# Redesigning a minibinder against thioredoxin

Our target is thioredoxin from Clostridium pasteurianum.

Target sequence: MARIINTFEFQDEVLNKSGIVIVDFFATWCASCKTLDPILDEISVYLKGKAKILKLDVNKSPEIAQKYEVSGVPIMILFRDGKAIDKIVGFQPKYVLRSKLQNLL

Starting binder sequence: DSLVREFMEVLAEEERFRRAVARLARAGSSRRAVRTAYFQYRIPRRQFRENPDSREAIRDFREGLRQARRYLD

Structure prediction before any mutation:
């Protein structure tokens, strides 16, 4: 399972990282977030060495969620070299996510 | 049917949450906790209002309310 990061880890793990980091913004009340978890685990294997997938709980890090204007979950924000370059809003099936992420490599 | 009942129950739960927030805000209790609870409530509420006929959205809103309410304890 992708590692869950907190507000303090976000700086070092996302903003200060070179390369591609994908942050899955989730909440524990969110049923579709749970459905997405195994899909992201499969994609993480596919992306090994090319991109890193992390998770952030919007209830535990509301400041980060507000900064990136997260108004619904799940939402994945794609970072390249610490800068947000794209968003994937809502649940998406595996093939859509693979296609989107493959185009970033 | 059960969908209508779940819908009415979550509306009642929302009203109780709003009353609890108002009570604590008037008392001057932990302003940070009140603000955090309100922020946590907004996300599932917005998703519910966008699709109120969805059992998933109703149940997510209900669970989101329960989690947000814990900040008021």
């Amino acid at each position: 399972m992708a590692r869950i990061i907190n507000t303090f880890e976000f700086q070092d793990e996302v903003l200060n990282k070179s390369g591609i980091v994908i942050v899955d913004f989730f909440a524990t009340w969110c049923a579709s977030c749970k459905t997405l978890d195994p899909i992201l685990d499969e994609i993480s294997v596919y992306l090994k060495g090319k991109a890193k997938i992390l998770k952030l709980d919007v209830n535990k890090s509301p400041e980060i969620a507000q900064k990136y204007e997260v108004s619904g979950v799940p939402i994945m924000i794609l970072f390249r070299d610490g800068k947000a370059i794209d968003k994937i809003v809502g649940f998406q099936p595996k093939y859509v996510l693979r296609s989107k992420l493959q185009n970033l490599l | 049917d059960s969908l209508v009942r779940e819908f009415m129950e979550v509306l009642a739960e929302e009203e109780r949450f709003r009353r609890a927030v108002a009570r604590l805000a008037r008392a001057g209790s932990s302003r940070r906790a009140v603000r955090t609870a309100y922020f946590q409530y907004r996300i599932p509420r917005r998703q519910f209002r966008e699709n109120p006929d969805s059992r998933e959205a109703i149940r997510d809103f209900r669970e989101g309310l329960r989690q947000a309410r814990r900040y008021l304890d």

Every structure and binding change here comes from a model's prediction of the interface, and none is measured.

## Round 1: F39->Y

We begin in the binder's second helix, where F39 rests against the target's P62 and Q66, and add a hydroxyl with F39->Y. The change is predicted to be neutral, so we keep the starting design as the current lead. Tyrosine hydrogen-bonds to Q66 but leaves P62, and the gain may simply offset the loss.

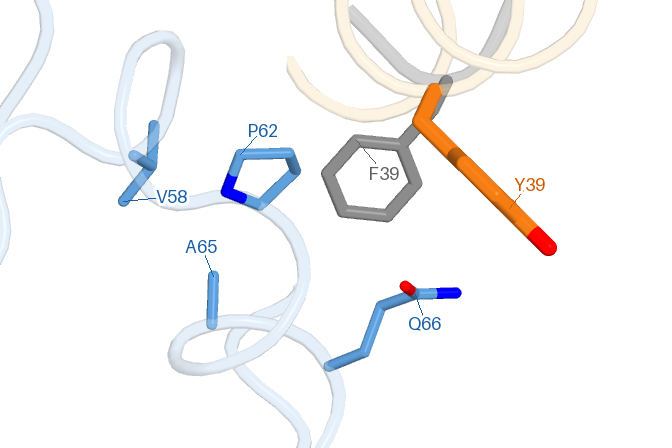
F39->Y near the target's V58, P62, A65 and Q66, with the old side chain gray, the new one orange and target residues blue. Dashes in these pictures mark polar contacts in a single prediction; some don't hold up in repeat predictions, and the text doesn't count them.

## Round 2: P44->A

Further along that helix, P44 touches the target's W29. We try P44->A. This is predicted to improve binding, and it becomes the current lead.

Alanine still touches W29, but its neighbors shift. The binder's T36 reaches target P62, F39 reaches A65, and Q40 moves its hydrogen bond from the backbone of N59 to that of V58, while Q47 leaves G72 and Q67 leaves W29. Proline disrupts helical hydrogen bonding, so alanine probably lets the helix settle more comfortably.

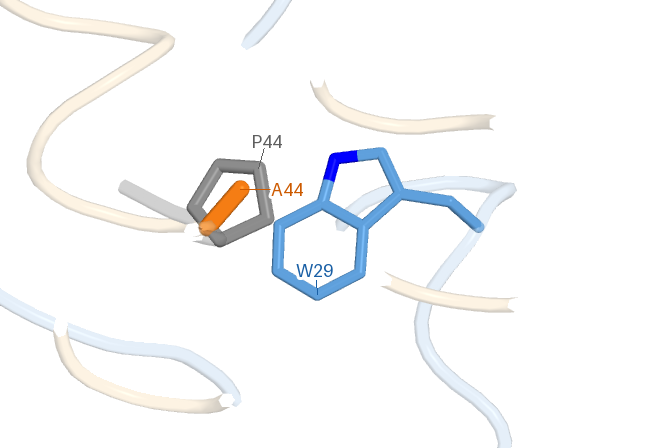
P44->A beside the target's W29.

## Round 3: A44->S

Now we give that alanine, still against target W29, a hydroxyl: A44->S. The variant is expected to be a weaker binder, and alanine stays. Serine keeps the W29 contact, but amid some reshuffling the binder's T36 loses target P62 and I43 loses V73. Serine is more polar and less inclined to form helices, and either could matter here.

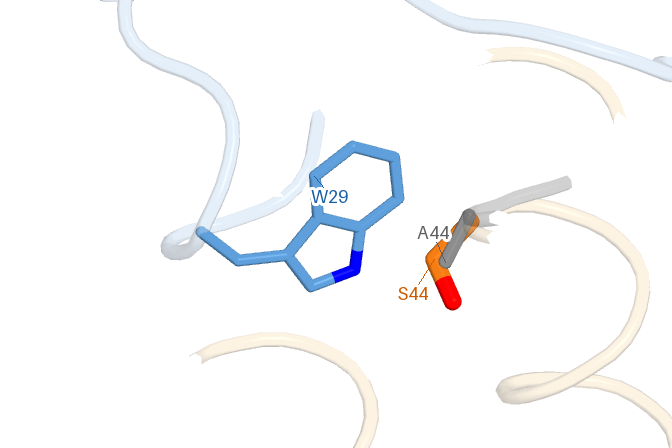
A44->S next to the target's W29.

## Round 4: D60->H

Over in the binder's third helix, D60 lies against target W29 and hydrogen-bonds to the backbone of A31. What about D60->H? It is predicted to impair binding severely, and the model finds no reliable placement for the binder. A backbone NH is a good partner for a carboxylate, and histidine's bulkier, largely neutral ring is probably a poor substitute.

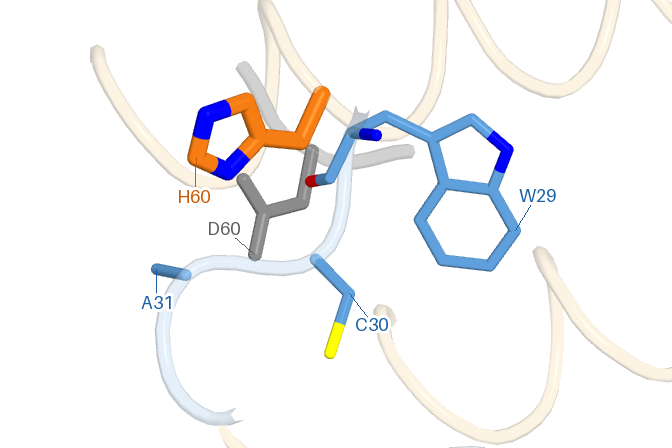
D60->H with the target's W29, C30 and A31.

## Round 5: D60->I

We return to the same aspartate, with its W29 contact and its bond to target A31, for D60->I. This is predicted to be strongly deleterious, again leaving the binding mode uncertain, so aspartate stays. Isoleucine's side chain cannot hydrogen-bond at all, which suggests that hydrophobic contact with W29 cannot replace the polar anchor.

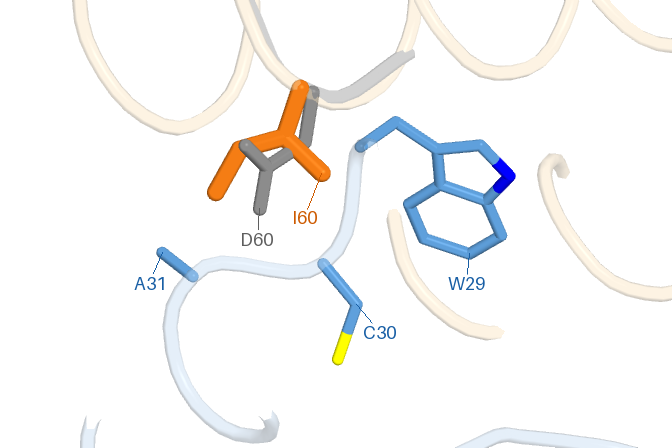
D60->I, overlaid on the earlier design's pose, near the target's W29, C30 and A31.

## Round 6: T36->I

In the second helix, T36 touches the target's P62. T36->I makes it larger and more hydrophobic. We get what is expected to be a weaker binder, and we keep threonine. Isoleucine still touches P62, and the binder's R32 even gains a salt bridge to target E63, so the contacts don't explain the decline.

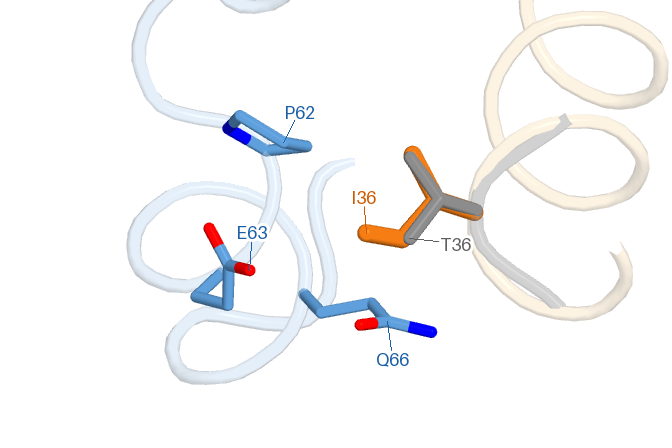
T36->I near the target's P62, E63 and Q66.

## Round 7: G64->L

G64, in the third helix, only grazes the target's W29. G64->L puts a large side chain there. The change is predicted to impair binding sharply, with no trustworthy arrangement of the complex, and we drop it. Glycine may be what leaves room for the tryptophan, or for the binder's own helices to pack.

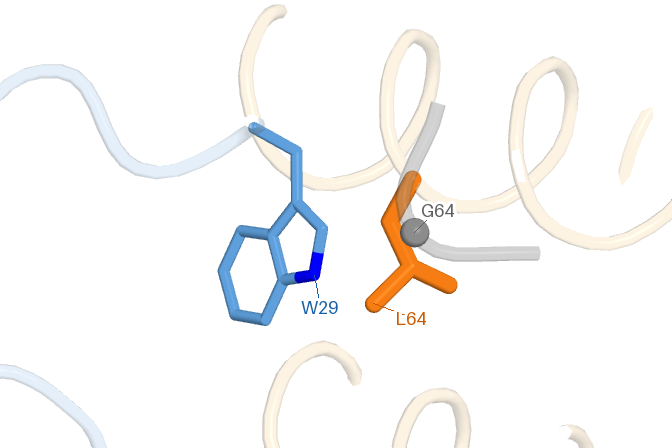
G64->L beside the target's W29.

## Round 8: D60->E

Next we lengthen D60, the partner of target W29 and the A31 backbone, by one carbon: D60->E. The predicted effect is neutral, and the current lead stands. Glutamate keeps both interactions and adds contact with C30, while the binder's R32 pairs with target E63. Taken with histidine and isoleucine, this suggests that the carboxylate matters more than its exact reach.

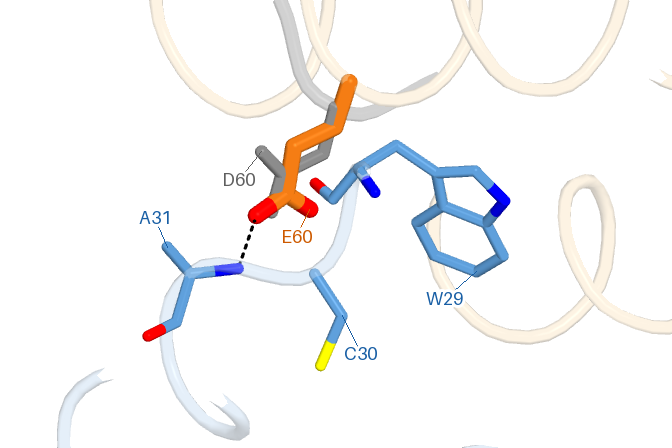
D60->E with the target's W29, C30 and A31.

## Round 9: Q47->N

Q47, in the second helix, lies against target W29 and hydrogen-bonds to the backbone of V73. Q47->N shortens it by one carbon. The result is expected to be a much stronger binder, and it becomes the current lead, carrying A44 along.

Asparagine keeps both interactions and now also packs against V73, while the binder's D60 picks up target C30. A shorter amide plausibly makes the same hydrogen bond with a snugger fit and less flexibility to give up.

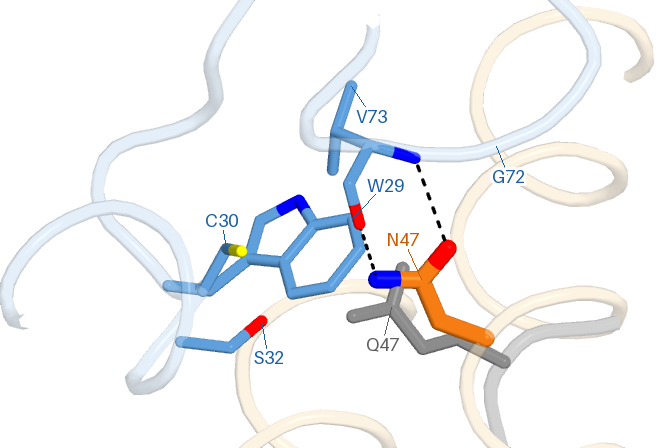
Q47->N among the target's W29, C30, S32, G72 and V73.

## Round 10: A44->D

Back at A44, which sits against target W29, we introduce a negative charge with A44->D. This is predicted to be highly deleterious, and the model cannot place the binder with confidence. Burying a carboxylate against the ring is probably costly, and aspartate is a poor helix former. As with proline and serine, the comparison favors nonpolar, helix-friendly alanine.

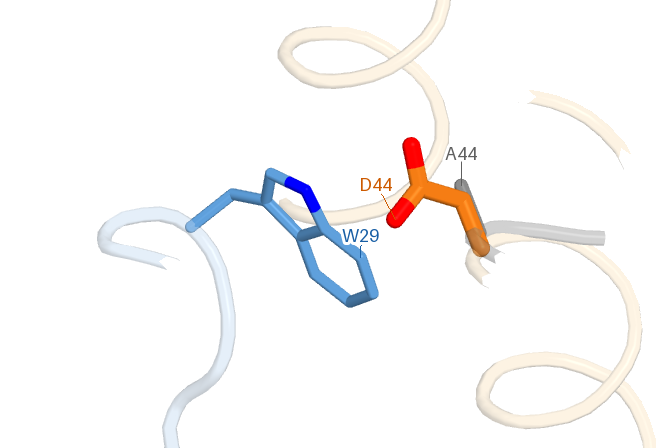
A44->D, overlaid on the earlier design's pose, beside the target's W29.

## Round 11: F39->S

In the current lead, F39 covers the target's A65 and Q66. F39->S takes its ring away. The variant is expected to be a far weaker binder, so phenylalanine remains. Serine reaches only Q66, and the binder's Y71 loses target P62. Since tyrosine was tolerated earlier, a large ring seems to be what covers this stretch of target helix.

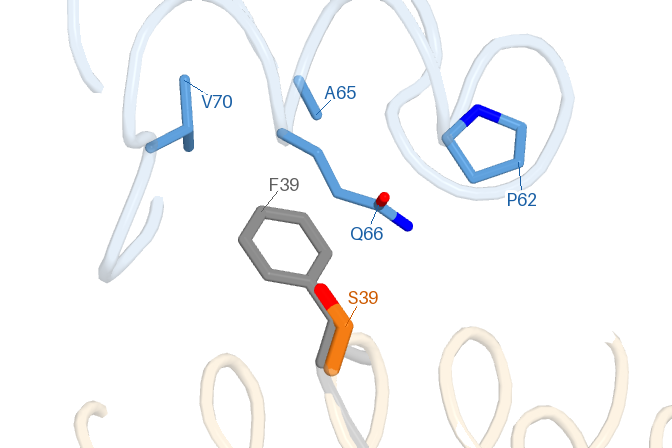
F39->S near the target's P62, A65, Q66 and V70.

## Round 12: I43->V

I43, in the second helix, nestles among the target's W29, V58, V70, S71, G72 and V73. We trim one carbon with I43->V. That is predicted to impair binding, and we keep isoleucine. Valine holds W29, G72 and V73 but misses the others, while the binder's Q67 and Y71 lose packing against target N59 and P62. It probably underfills this hydrophobic hollow.

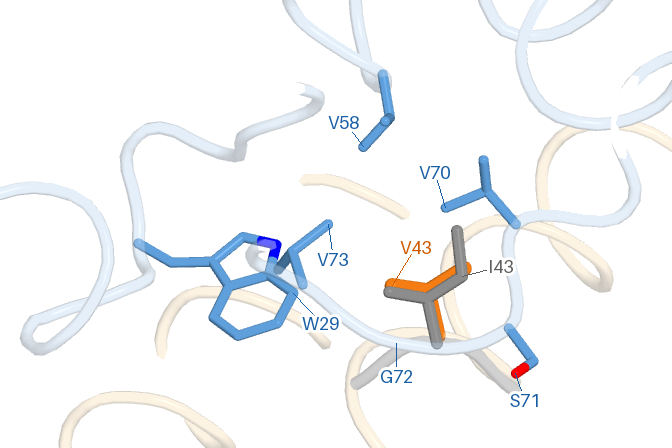
I43->V among the target's W29, V58, V70, S71, G72 and V73.

## Round 13: Q40->L

One helical turn away, Q40 hydrogen-bonds to the backbone of target V58 and touches N59. Q40->L swaps its amide for a hydrocarbon. The change is predicted to be beneficial, and L40 joins A44 and N47 in the current lead.

Leucine packs against V58, N59 and P62. Elsewhere, the binder's R46 gains a hydrogen bond to target S71, and D60 loses C30. Covering the nonpolar valine and proline seems to be worth more than glutamine's hydrogen bond.

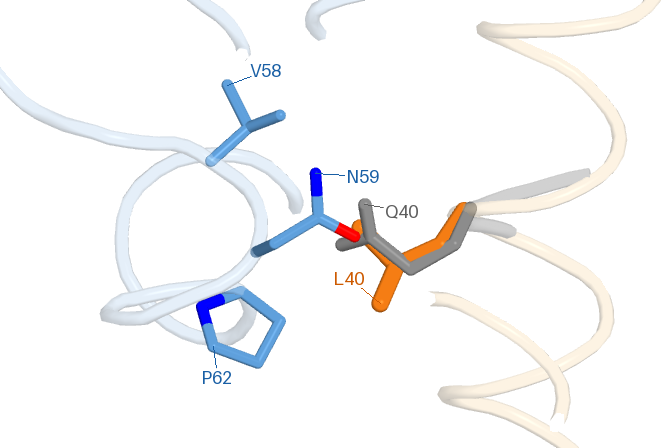
Q40->L with the target's V58, N59 and P62.

## Round 14: Y71->F

In the third helix, Y71 rests on target P62 and hydrogen-bonds to the backbone of N59. Y71->F removes its hydroxyl. Predicted binding is about the same, so tyrosine stays. Phenylalanine gives up the hydrogen bond but keeps P62, suggesting that the bond adds little.

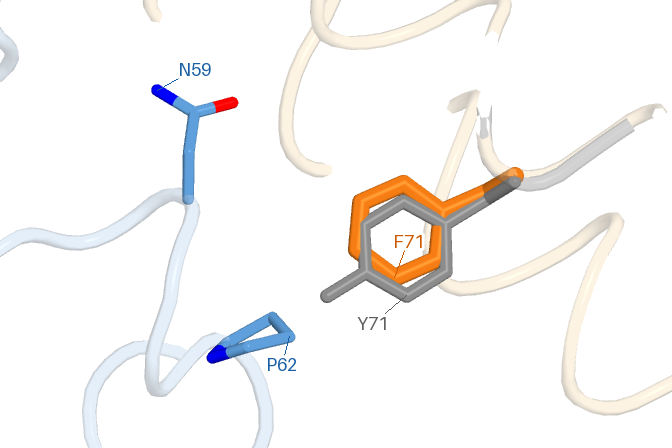
Y71->F beside the target's N59 and P62.

## Round 15: I43->T

We revisit I43, in its hollow formed by target W29, V58 and V70 through V73, with I43->T. This one is expected to be a much weaker binder, and we set it aside.

Threonine retains only S71, G72 and V73. Farther off, the binder's E56 loses target A31, and D60 loses its hydrogen bond there. Threonine is about valine's size, so its steeper decline suggests that polarity adds to the cost of underfilling the site.

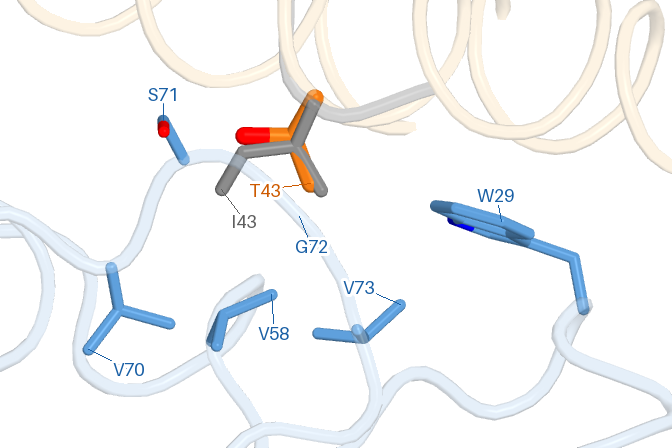
I43->T among the target's W29, V58, V70, S71, G72 and V73.

## Round 16: D1->S

At the binder's N-terminus, D1 has no persistent contact with the target. We remove its negative charge with D1->S. The change is predicted to be neutral and is not carried forward. Serine makes no lasting contact either, as we might expect away from the interface.

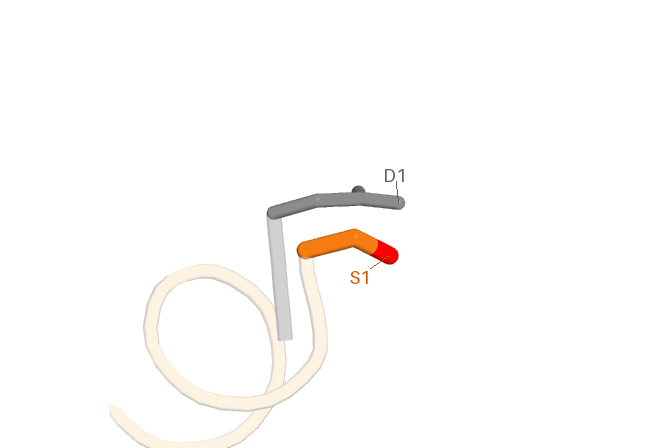
D1->S, with no target residue near enough to draw.

## Round 17: R42->G

R42, in the second helix, just brushes the target's S71. R42->G removes the whole side chain. Binding is predicted to hold steady, and the current lead is unchanged. Glycine remains marginal to S71, while the binder's R46 gains packing against it. R42 apparently contributes little to the interface.

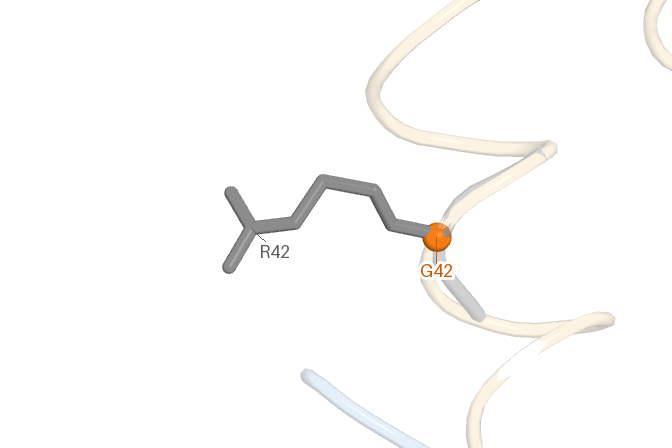
R42->G, with no target residue close enough to show.

## Round 18: S30->N

S30 sits in a binder loop, with no regular partner on the target. We try S30->N. The predicted effect is neutral, so serine stays. Asparagine finds no partner either, and the target is probably indifferent to this exchange of polar side chains.

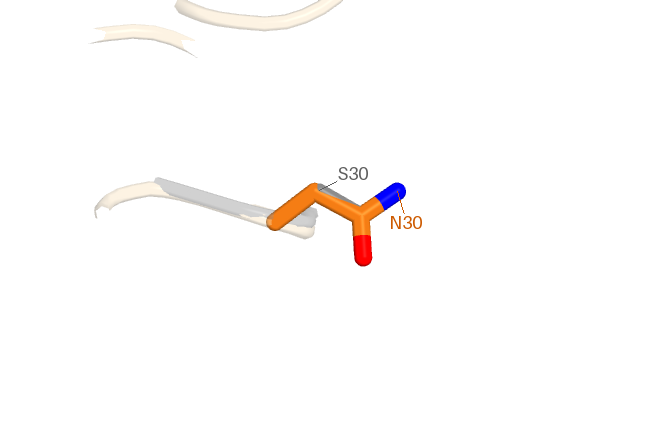
S30->N, with no target residue in drawing range.

## What this target wants from a binder

The best design is the one from round 13, combining P44->A, Q47->N and Q40->L. It is expected to be a much stronger binder than the start, and its interface is predicted with confidence.

Final binder sequence: DSLVREFMEVLAEEERFRRAVARLARAGSSRRAVRTAYFLYRIARRNFRENPDSREAIRDFREGLRQARRYLD

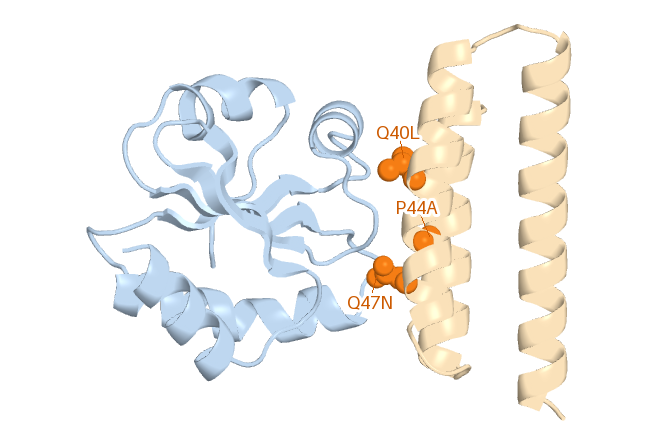
The whole final complex, with the target pale blue, the binder pale orange and side chains that differ from the start as orange spheres.

The predictions favor a nonpolar core on the binder's second helix. That means isoleucine at 43, filling the hollow beside target W29 and V73, and alanine at 44 against W29. It also means leucine at 40 over V58, N59 and P62, and an aromatic ring at 39 against the helix bearing Q66.

Around that core, they favor polar anchors to the target's backbone: a short amide at binder position 47 for V73, and a carboxylate at 60, aspartate or glutamate, for A31. The binder's R46 and Q67 also make hydrogen bonds, but neither is varied here, so their importance is unknown.

The predictions argue against shrinking the binder's F39 or I43, putting proline or a polar residue at 44, replacing the carboxylate at 60, or adding bulk at G64 or T36. And they give us no reason to chase every hydrogen bond: adding one at 39 and removing one at 71 both leave predicted binding about where it was.